# Side-chain recognition between a minibinder and a putative zinc metallopeptidase

The target was a putative neutral zinc metallopeptidase from *Anaerococcus tetradius*, possibly a single domain of it.

Target sequence: MQLLQRWRSDFTLAYVLAHEVGHHVQNQLGIIKQTSELRKKLSVTDYNRVSVAKELQADYFAGLFAYYLKEKGYLEAGDIEEAMNVASTIGDDRIQEMARRNVYVDSFTHGSSEQIKEAFELGFKYHDINHSMKFFDDL

Starting minibinder: RRRRRALKIAAEIGYDVLQDIARAADDDDDDDDDDDDERRNRRFKRALEQVIEDLEEIIRALEQ

Predicted structure:
């Protein structure tokens, strides 16, 4: 029981790190620069949609990393389901943080917990770069 | 202390995994007929190589 609680806490840290590594990959791909430049051209609402897409792509990369972690023997199938639950929890924490700061963005700009979990699942399923671009298709 | 060690272990695992991802992107590039997909895979591989280099620096910093 105590080991499972520690493991869940460490897994939350692992998810956060994987997500941030995803942002680093986005930076090296020029995506961070491209989205930052759009801030100058777009309304706040339209830019928030771009920001959500960027965040969901980072969650996709977390799923991609989880696939390779499992293939290399670092994770088991049950750990993947736990990672998806962590992704939902992270989404809820982001929403609470924005509310605490009195920053209102419509629900589309938040990336719902369901969207975050789905992005992670797609990353795990496809584990390639090309499917990661779908989050930008509706912009 | 404990967080530093955990971060170092996570970084080392990340390094190992990122190298496999970069290797896989290289193999997919050889099998892909779509020019746009091939270009995106090559850029992805190069992006991963840059992230791997940065991760090496982080691991060295965590060893001190």
């Amino acid at each position: 029981m105590q080991l499972l609680q520690r493991w869940r806490s460490d897994f939350t840290l692992a998810y956060v790190l994987a997500h941030e590594v995803g942002h680093h990959v986005q930076n090296q791909l020029g995506i961070i620069k491209q989205t930052s430049e759009l801030r100058k051209k777009l309304s706040v609402t339209d830019y928030n949609r771009v920001s959500v897409a960027k965040e969901l792509q980072a969650d996709y990369f977390a799923g991609l990393f989880a696939y390779y972690l499992k293939e290399k023997g670092y994770l088991e199938a049950g750990d993947i389901e736990e990672a998806m639950n962590v992704a939902s929890t992270i989404g809820d924490d982001r929403i609470q943080e924005m509310a605490r700061r009195n920053v209102y963005v419509d629900s589309f700009t938040h990336g719902s917990s369901e969207q975050i979990k789905e992005a992670f699942e797609l990353g795990f399923k496809y584990h390639d770069i090309n499917h990661s671009m779908k989050f930008f298709d509706d912009l | 202390r404990r967080r530093r060690r955990a971060l170092k272990i996570a970084a080392e695992i990340g390094y190992d995994v990122l190298q496999d991802i970069a290797r896989a992107a290289d193999d997919d590039d050889d099998d892909d007929d779509d020019d746009d997909d091939e270009r995106r895979n090559r850029r992805f591989k190069r992006a991963l190589e840059q992230v791997i280099e940065d991760l090496e620096e982080i691991i060295r910093a965590l060893e001190q």

All structures and effects described here were predicted by computation, and none was checked by experiment.

## The second helix and the target's Ile129

The first round introduced Asp32Asn + Arg40Met into the binder, and predicted binding became stronger. Arg40, in the second helix, had lain against the target's Ile129, Asn130 and Met133, hydrogen-bonding to Asn130. Methionine gave up that bond but kept the packing, and an uncharged chain plausibly suited this partly hydrophobic patch. Loop residue 32 had no stable contact in either form. The pair, whose effects were not separated, became the current lead.

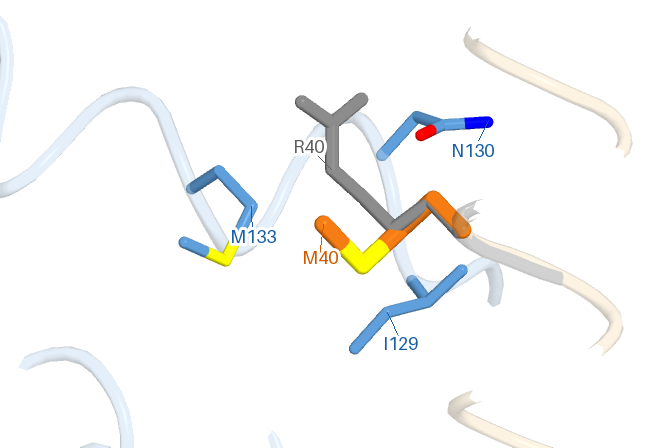
Arg40Met beside the target's Ile129, Asn130 and Met133, with the old side chain in gray, the new one in orange and target residues in blue. Each close-up shows one of several predicted models, with close polar atoms joined by dashes; a bond that most other predictions lack is treated as absent in the text.

Leu7Thr + Phe44Asn made predicted binding much weaker, and the binder could no longer be placed reliably. Leu7, in the first helix, had no lasting contact in the current lead, whereas Phe44 rested on the target's Val25, Phe61 and Ile129. Putting a small polar amide among those hydrophobic residues was the likelier cause.

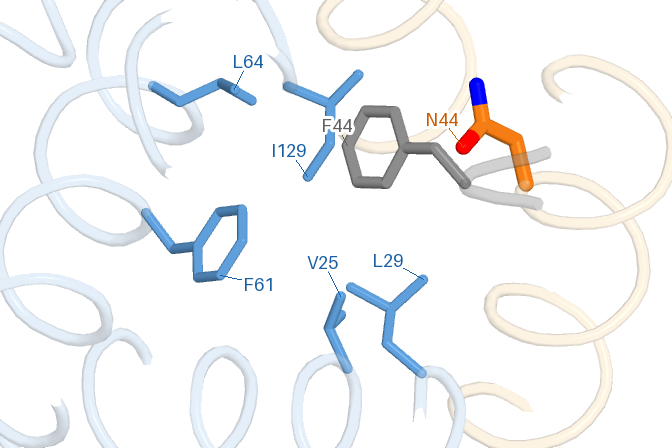
Phe44Asn, laid onto the earlier pose, with the target's Val25, Leu29, Phe61, Leu64 and Ile129.

## Hydrophobic contacts along both helices

With Val17Ala alone, predicted binding was far weaker. This first-helix valine had touched the target's Leu69 and Tyr74, but alanine reached only Leu69. The binder's Ile13 picked up a contact with Leu69, which apparently could not make up for the missing methyl groups.

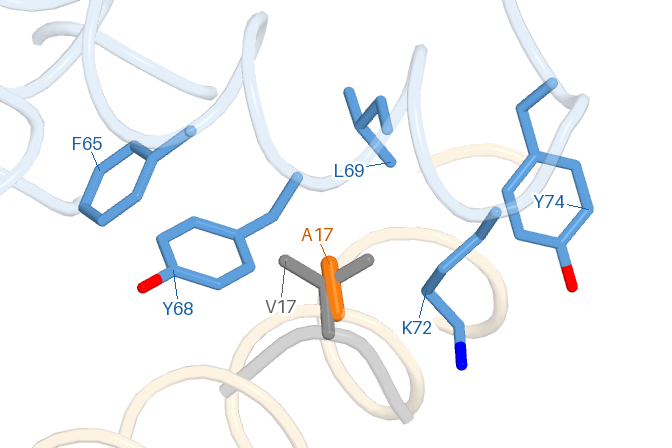
Val17Ala among the target's Phe65, Tyr68, Leu69, Lys72 and Tyr74.

Leu7Lys + Leu48Ile left predicted binding about the same. Position 7 still had no regular partner, and residue 48 in the second helix only grazed the target's Val25 as either isomer. The binder's Val17 gained a contact with the target's Tyr68 without evident benefit, and the current lead was retained.

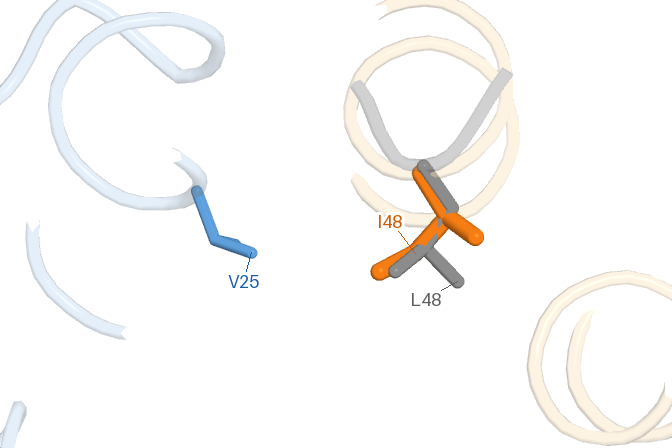
Leu48Ile next to the target's Val25.

Predicted binding weakened with Leu7Met + Asn41Tyr. Residue 7 again stayed clear of the target. Asn41 had brushed the target's Ile129 and Asn130, and tyrosine settled against Ile129, but the binder's Asp37 and Met40 both lost touch with Asn130. The bulky ring may have gained its contact at its neighbours' expense.

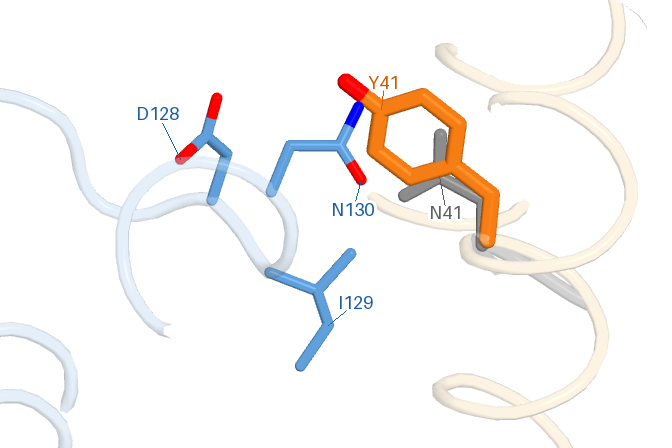
Asn41Tyr near the target's Asp128, Ile129 and Asn130.

The next round, Ile13Tyr + Ala47Thr, gave much weaker predicted binding and no trustworthy model of the complex. Ile13 had leaned on the target's Tyr74, and Ala47 had fitted against its Gln28 and Leu29. Either enlargement could have caused crowding, and β-branched threonine is also less favorable in a helix than alanine.

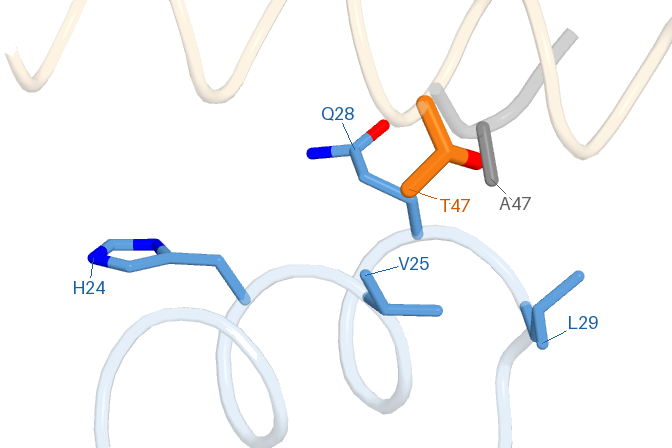
Ala47Thr with the target's His24, Val25, Gln28 and Leu29.

## Polar contacts at Lys72, Leu29 and Gln28 of the target

Asp16Phe + Gln50His was weaker in predicted binding. Asp16, in the first helix, had formed a salt bridge with the target's Lys72 and a hydrogen bond to its Tyr74. Phenylalanine could make neither and merely skimmed Lys72, while the binder's Val17 also lost Tyr74. In the second helix, His50 met the target's Gln28 as glutamine had, so the clearer damage lay around position 16.

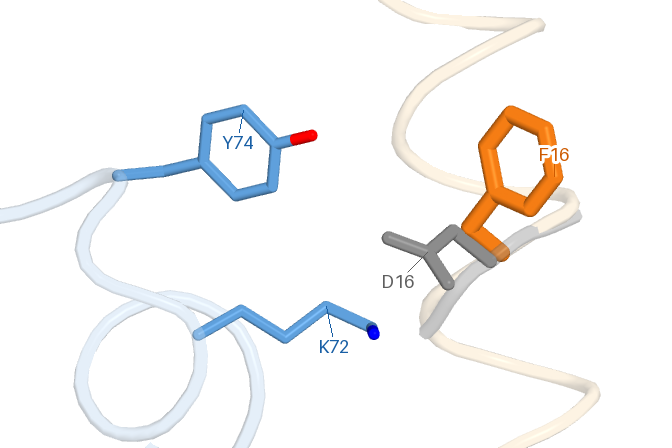
Asp16Phe beside the target's Lys72 and Tyr74.

After Arg2Trp + Arg43Ile, predicted binding was far weaker and the binder's placement became uncertain. Arg2 had no persistent contact, but Arg43 had donated a hydrogen bond to the backbone of the target's Leu29. An isoleucine side chain has no donor, which offered a possible explanation, although the tryptophan could not be excluded.

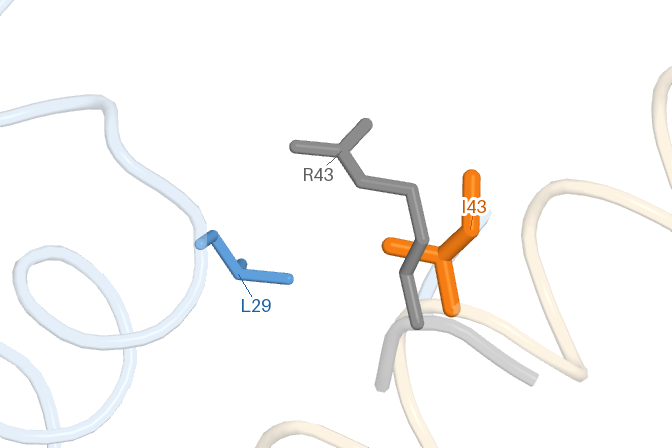
Arg43Ile and the target's Leu29.

Arg3Ile + Gln50Glu also weakened predicted binding. Residue 3 engaged nothing consistently before or after, and Glu50 still lay against the target's Gln28, so the contacts did not explain the result. Both mutations made an already acidic binder more negative, which may have mattered.

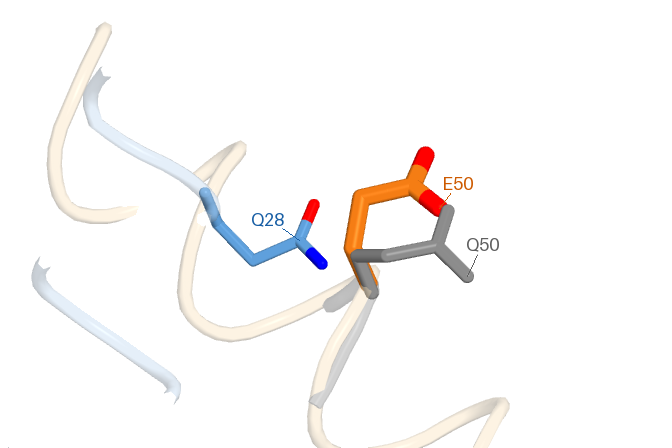
Gln50Glu against the target's Gln28.

## The surface around the target's Leu69 and Tyr74

Val17Ala + Asp37Lys produced weaker predicted binding than the current lead. Ala17 again held the target's Leu69 but missed Tyr74. Lys37 touched the target's Asn130 as aspartate had, and the binder's Asn41 gained a hydrogen bond to it. The loss was smaller than with Val17Ala alone, suggesting partial compensation by the lysine.

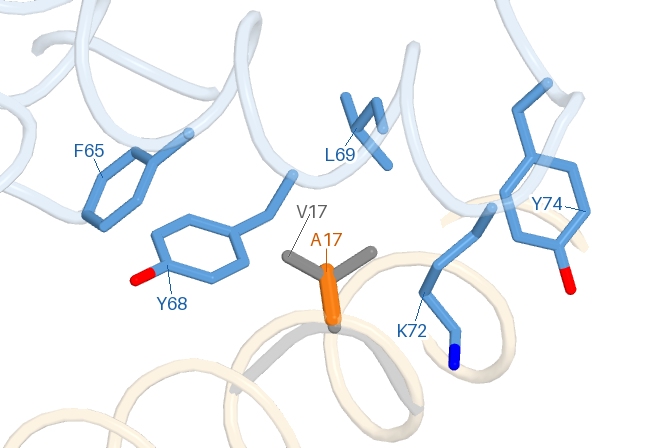
Val17Ala with the target's Phe65, Tyr68, Leu69, Lys72 and Tyr74.

For Ile13Leu + Gln50Asn, predicted binding was weaker. The binder's Leu13 reached the target's Leu69 as well as Tyr74, Asn50 added a hydrogen bond to the target's Gln28, and the binder's Val17 met the target's Lys72. However, the binder's Asp16 lost its salt bridge to Lys72 and its hydrogen bond to Tyr74, which may have outweighed those gains.

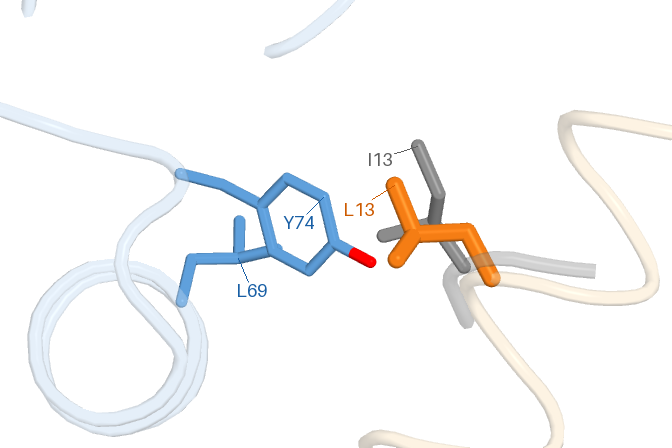
Ile13Leu beside the target's Leu69 and Tyr74.

Ile13Leu + Gly14Leu made predicted binding stronger. The binder's Leu13 kept the contact with the target's Tyr74. Position 14, previously without a side chain or a partner, now nestled against the target's Leu17, Ala18 and Phe65. The binder's Leu7 also engaged the target's Leu13 and Leu17, and its Val17 reached the target's Tyr68, although its Met40 lost the target's Asn130.

Leucine at 14 probably both covered vacant hydrophobic surface and steadied the helix, though it was never tried alone. Both mutations passed into the current lead.

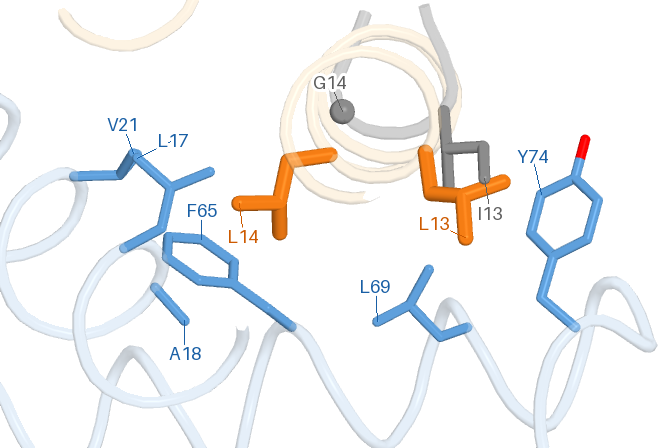
Gly14Leu + Ile13Leu with the target's Leu17, Ala18, Val21, Phe65, Leu69 and Tyr74.

## The first helix, from core to rim

Stronger predicted binding followed Asp28Lys, which was carried forward. The binder's Asp28 had no sustained contact, and lysine only just reached the target's Asp128. Replacing a negative charge with a positive one near that carboxylate could have helped, since electrostatic attraction does not require tight packing.

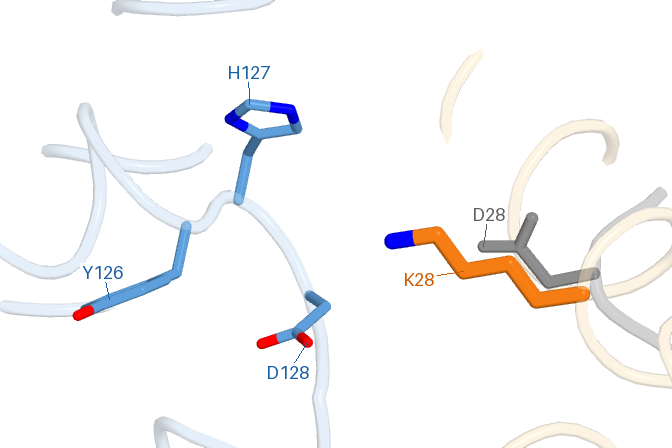
Asp28Lys near the target's Tyr126, His127 and Asp128.

Leu18His + Asp37Glu left predicted binding much weaker, with no dependable binding geometry. The binder's Leu18 had rested on the target's Phe65, and Asp37 in the current lead had hydrogen-bonded to the target's Asn130. Polar histidine on a hydrophobic surface seemed the greater disruption, but the longer acid may have contributed.

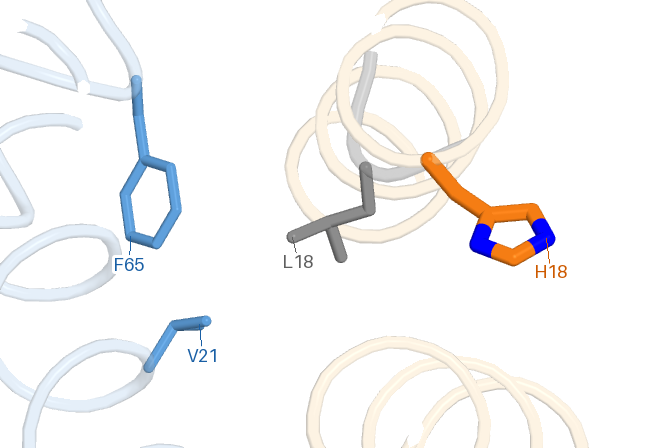
Leu18His with the target's Val21 and Phe65.

Predicted binding was essentially unchanged by Ile9Arg + Ala25Asn, and neither was kept. Position 9 made no firm contact, and Asn25 barely met the target's Ile129. The binder's Phe44 gained the target's Leu64, while its Asp37 lost the hydrogen bond to the target's Asn130. Both mutated sites appeared peripheral.

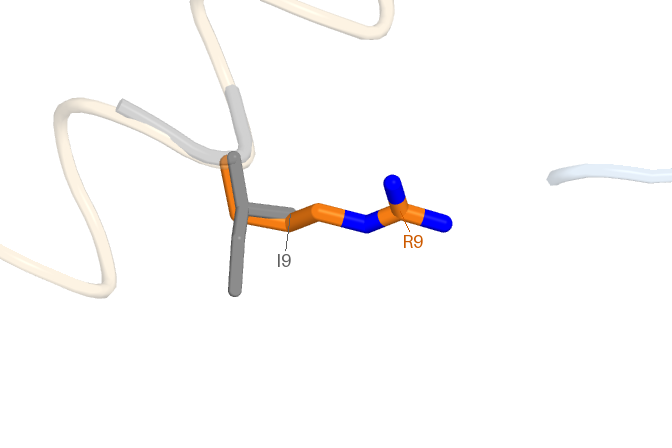
Ile9Arg, with no target residue close enough to be drawn.

Ala24Pro made little difference to predicted binding and was not adopted. The binder's Ala24 had touched the target's Tyr68, whereas proline did not. The binder's Ile21 lost the target's Leu64 and Phe65, and its Asp37 lost the bond to Asn130, while its Phe44 gained Leu64. The contacts did not explain why these losses, and a residue that often distorts helices, were tolerated.

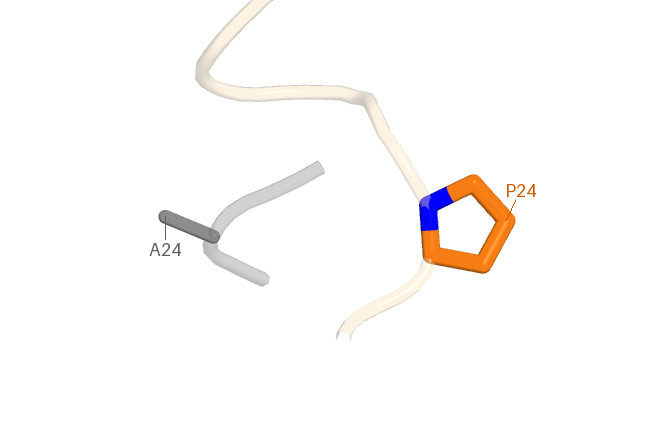
Ala24Pro, with the old binder laid onto the new pose and no target residue close enough to be drawn.

With Val17Ala + Asp20Gly, predicted binding became far weaker. Val17 had by then been contacting the target's Tyr68, Leu69, Lys72 and Tyr74, and alanine retained only Leu69. Asp20 had lain against Tyr68 and formed a salt bridge with Lys72, but glycine scarcely touched either. The binder's Asp16 also lost its bridge to Lys72 and its packing against Tyr74, so hydrophobic fit and charge pairing seemed to fail together.

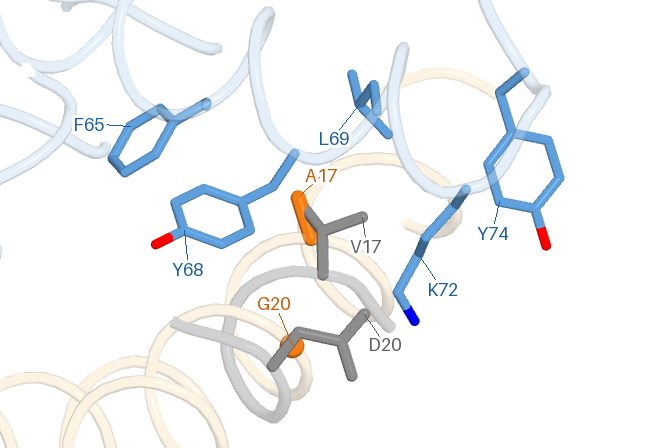
Val17Ala + Asp20Gly among the target's Phe65, Tyr68, Leu69, Lys72 and Tyr74.

## The whole interface

The best design carried Ile13Leu + Gly14Leu + Asp28Lys + Asp32Asn + Arg40Met. Its predicted binding was far stronger than that of the starting binder, and its interface was modelled with confidence.

Final sequence: RRRRRALKIAAELLYDVLQDIARAADDKDDDNDDDDDERMNRRFKRALEQVIEDLEEIIRALEQ

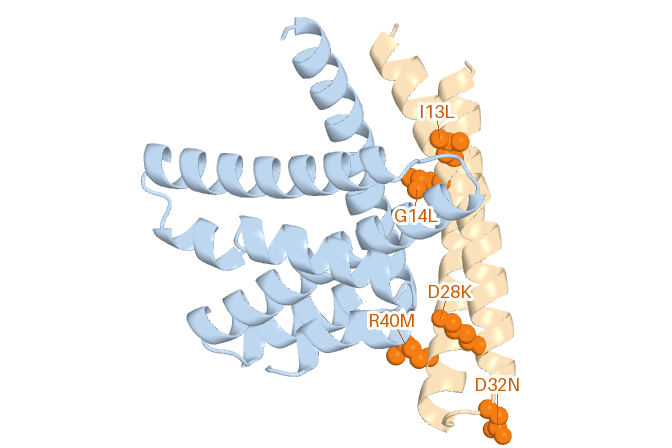
The final complex, with the target in pale blue, the binder in pale orange and the side chains that differ from the start as orange spheres.

The predictions favored a hydrophobic face on each binder helix. On the first, Leu14, Val17, Leu18 and Ile21 covered the target surface around Phe65 and Tyr68, with the binder's Leu13 against the target's Tyr74. Val17 had the most direct support, since shortening it was costly on its own. On the second, the favored arrangement placed aromatic Phe44 against the target's Val25, Phe61 and Ile129, uncharged Met40 against its Ile129 and Met133, and small Ala47 against its Gln28 and Leu29. The binder's Val51 and Asp54 met the target's His24 but were never varied.

Around this core, the predictions favored acids at binder positions 16 and 20 for the target's Lys72, arginine at 43 for the backbone of its Leu29, and lysine at 28 near its Asp128. Every variant that replaced the binder's Gln50 had weaker predicted binding, though each carried another mutation.

With the same caution about paired mutations, the predictions argued against polar residues at binder positions 18 and 44, extra bulk at 41 or 47, tyrosine at 13, and new contacts won at the cost of the salt bridges to the target's Lys72.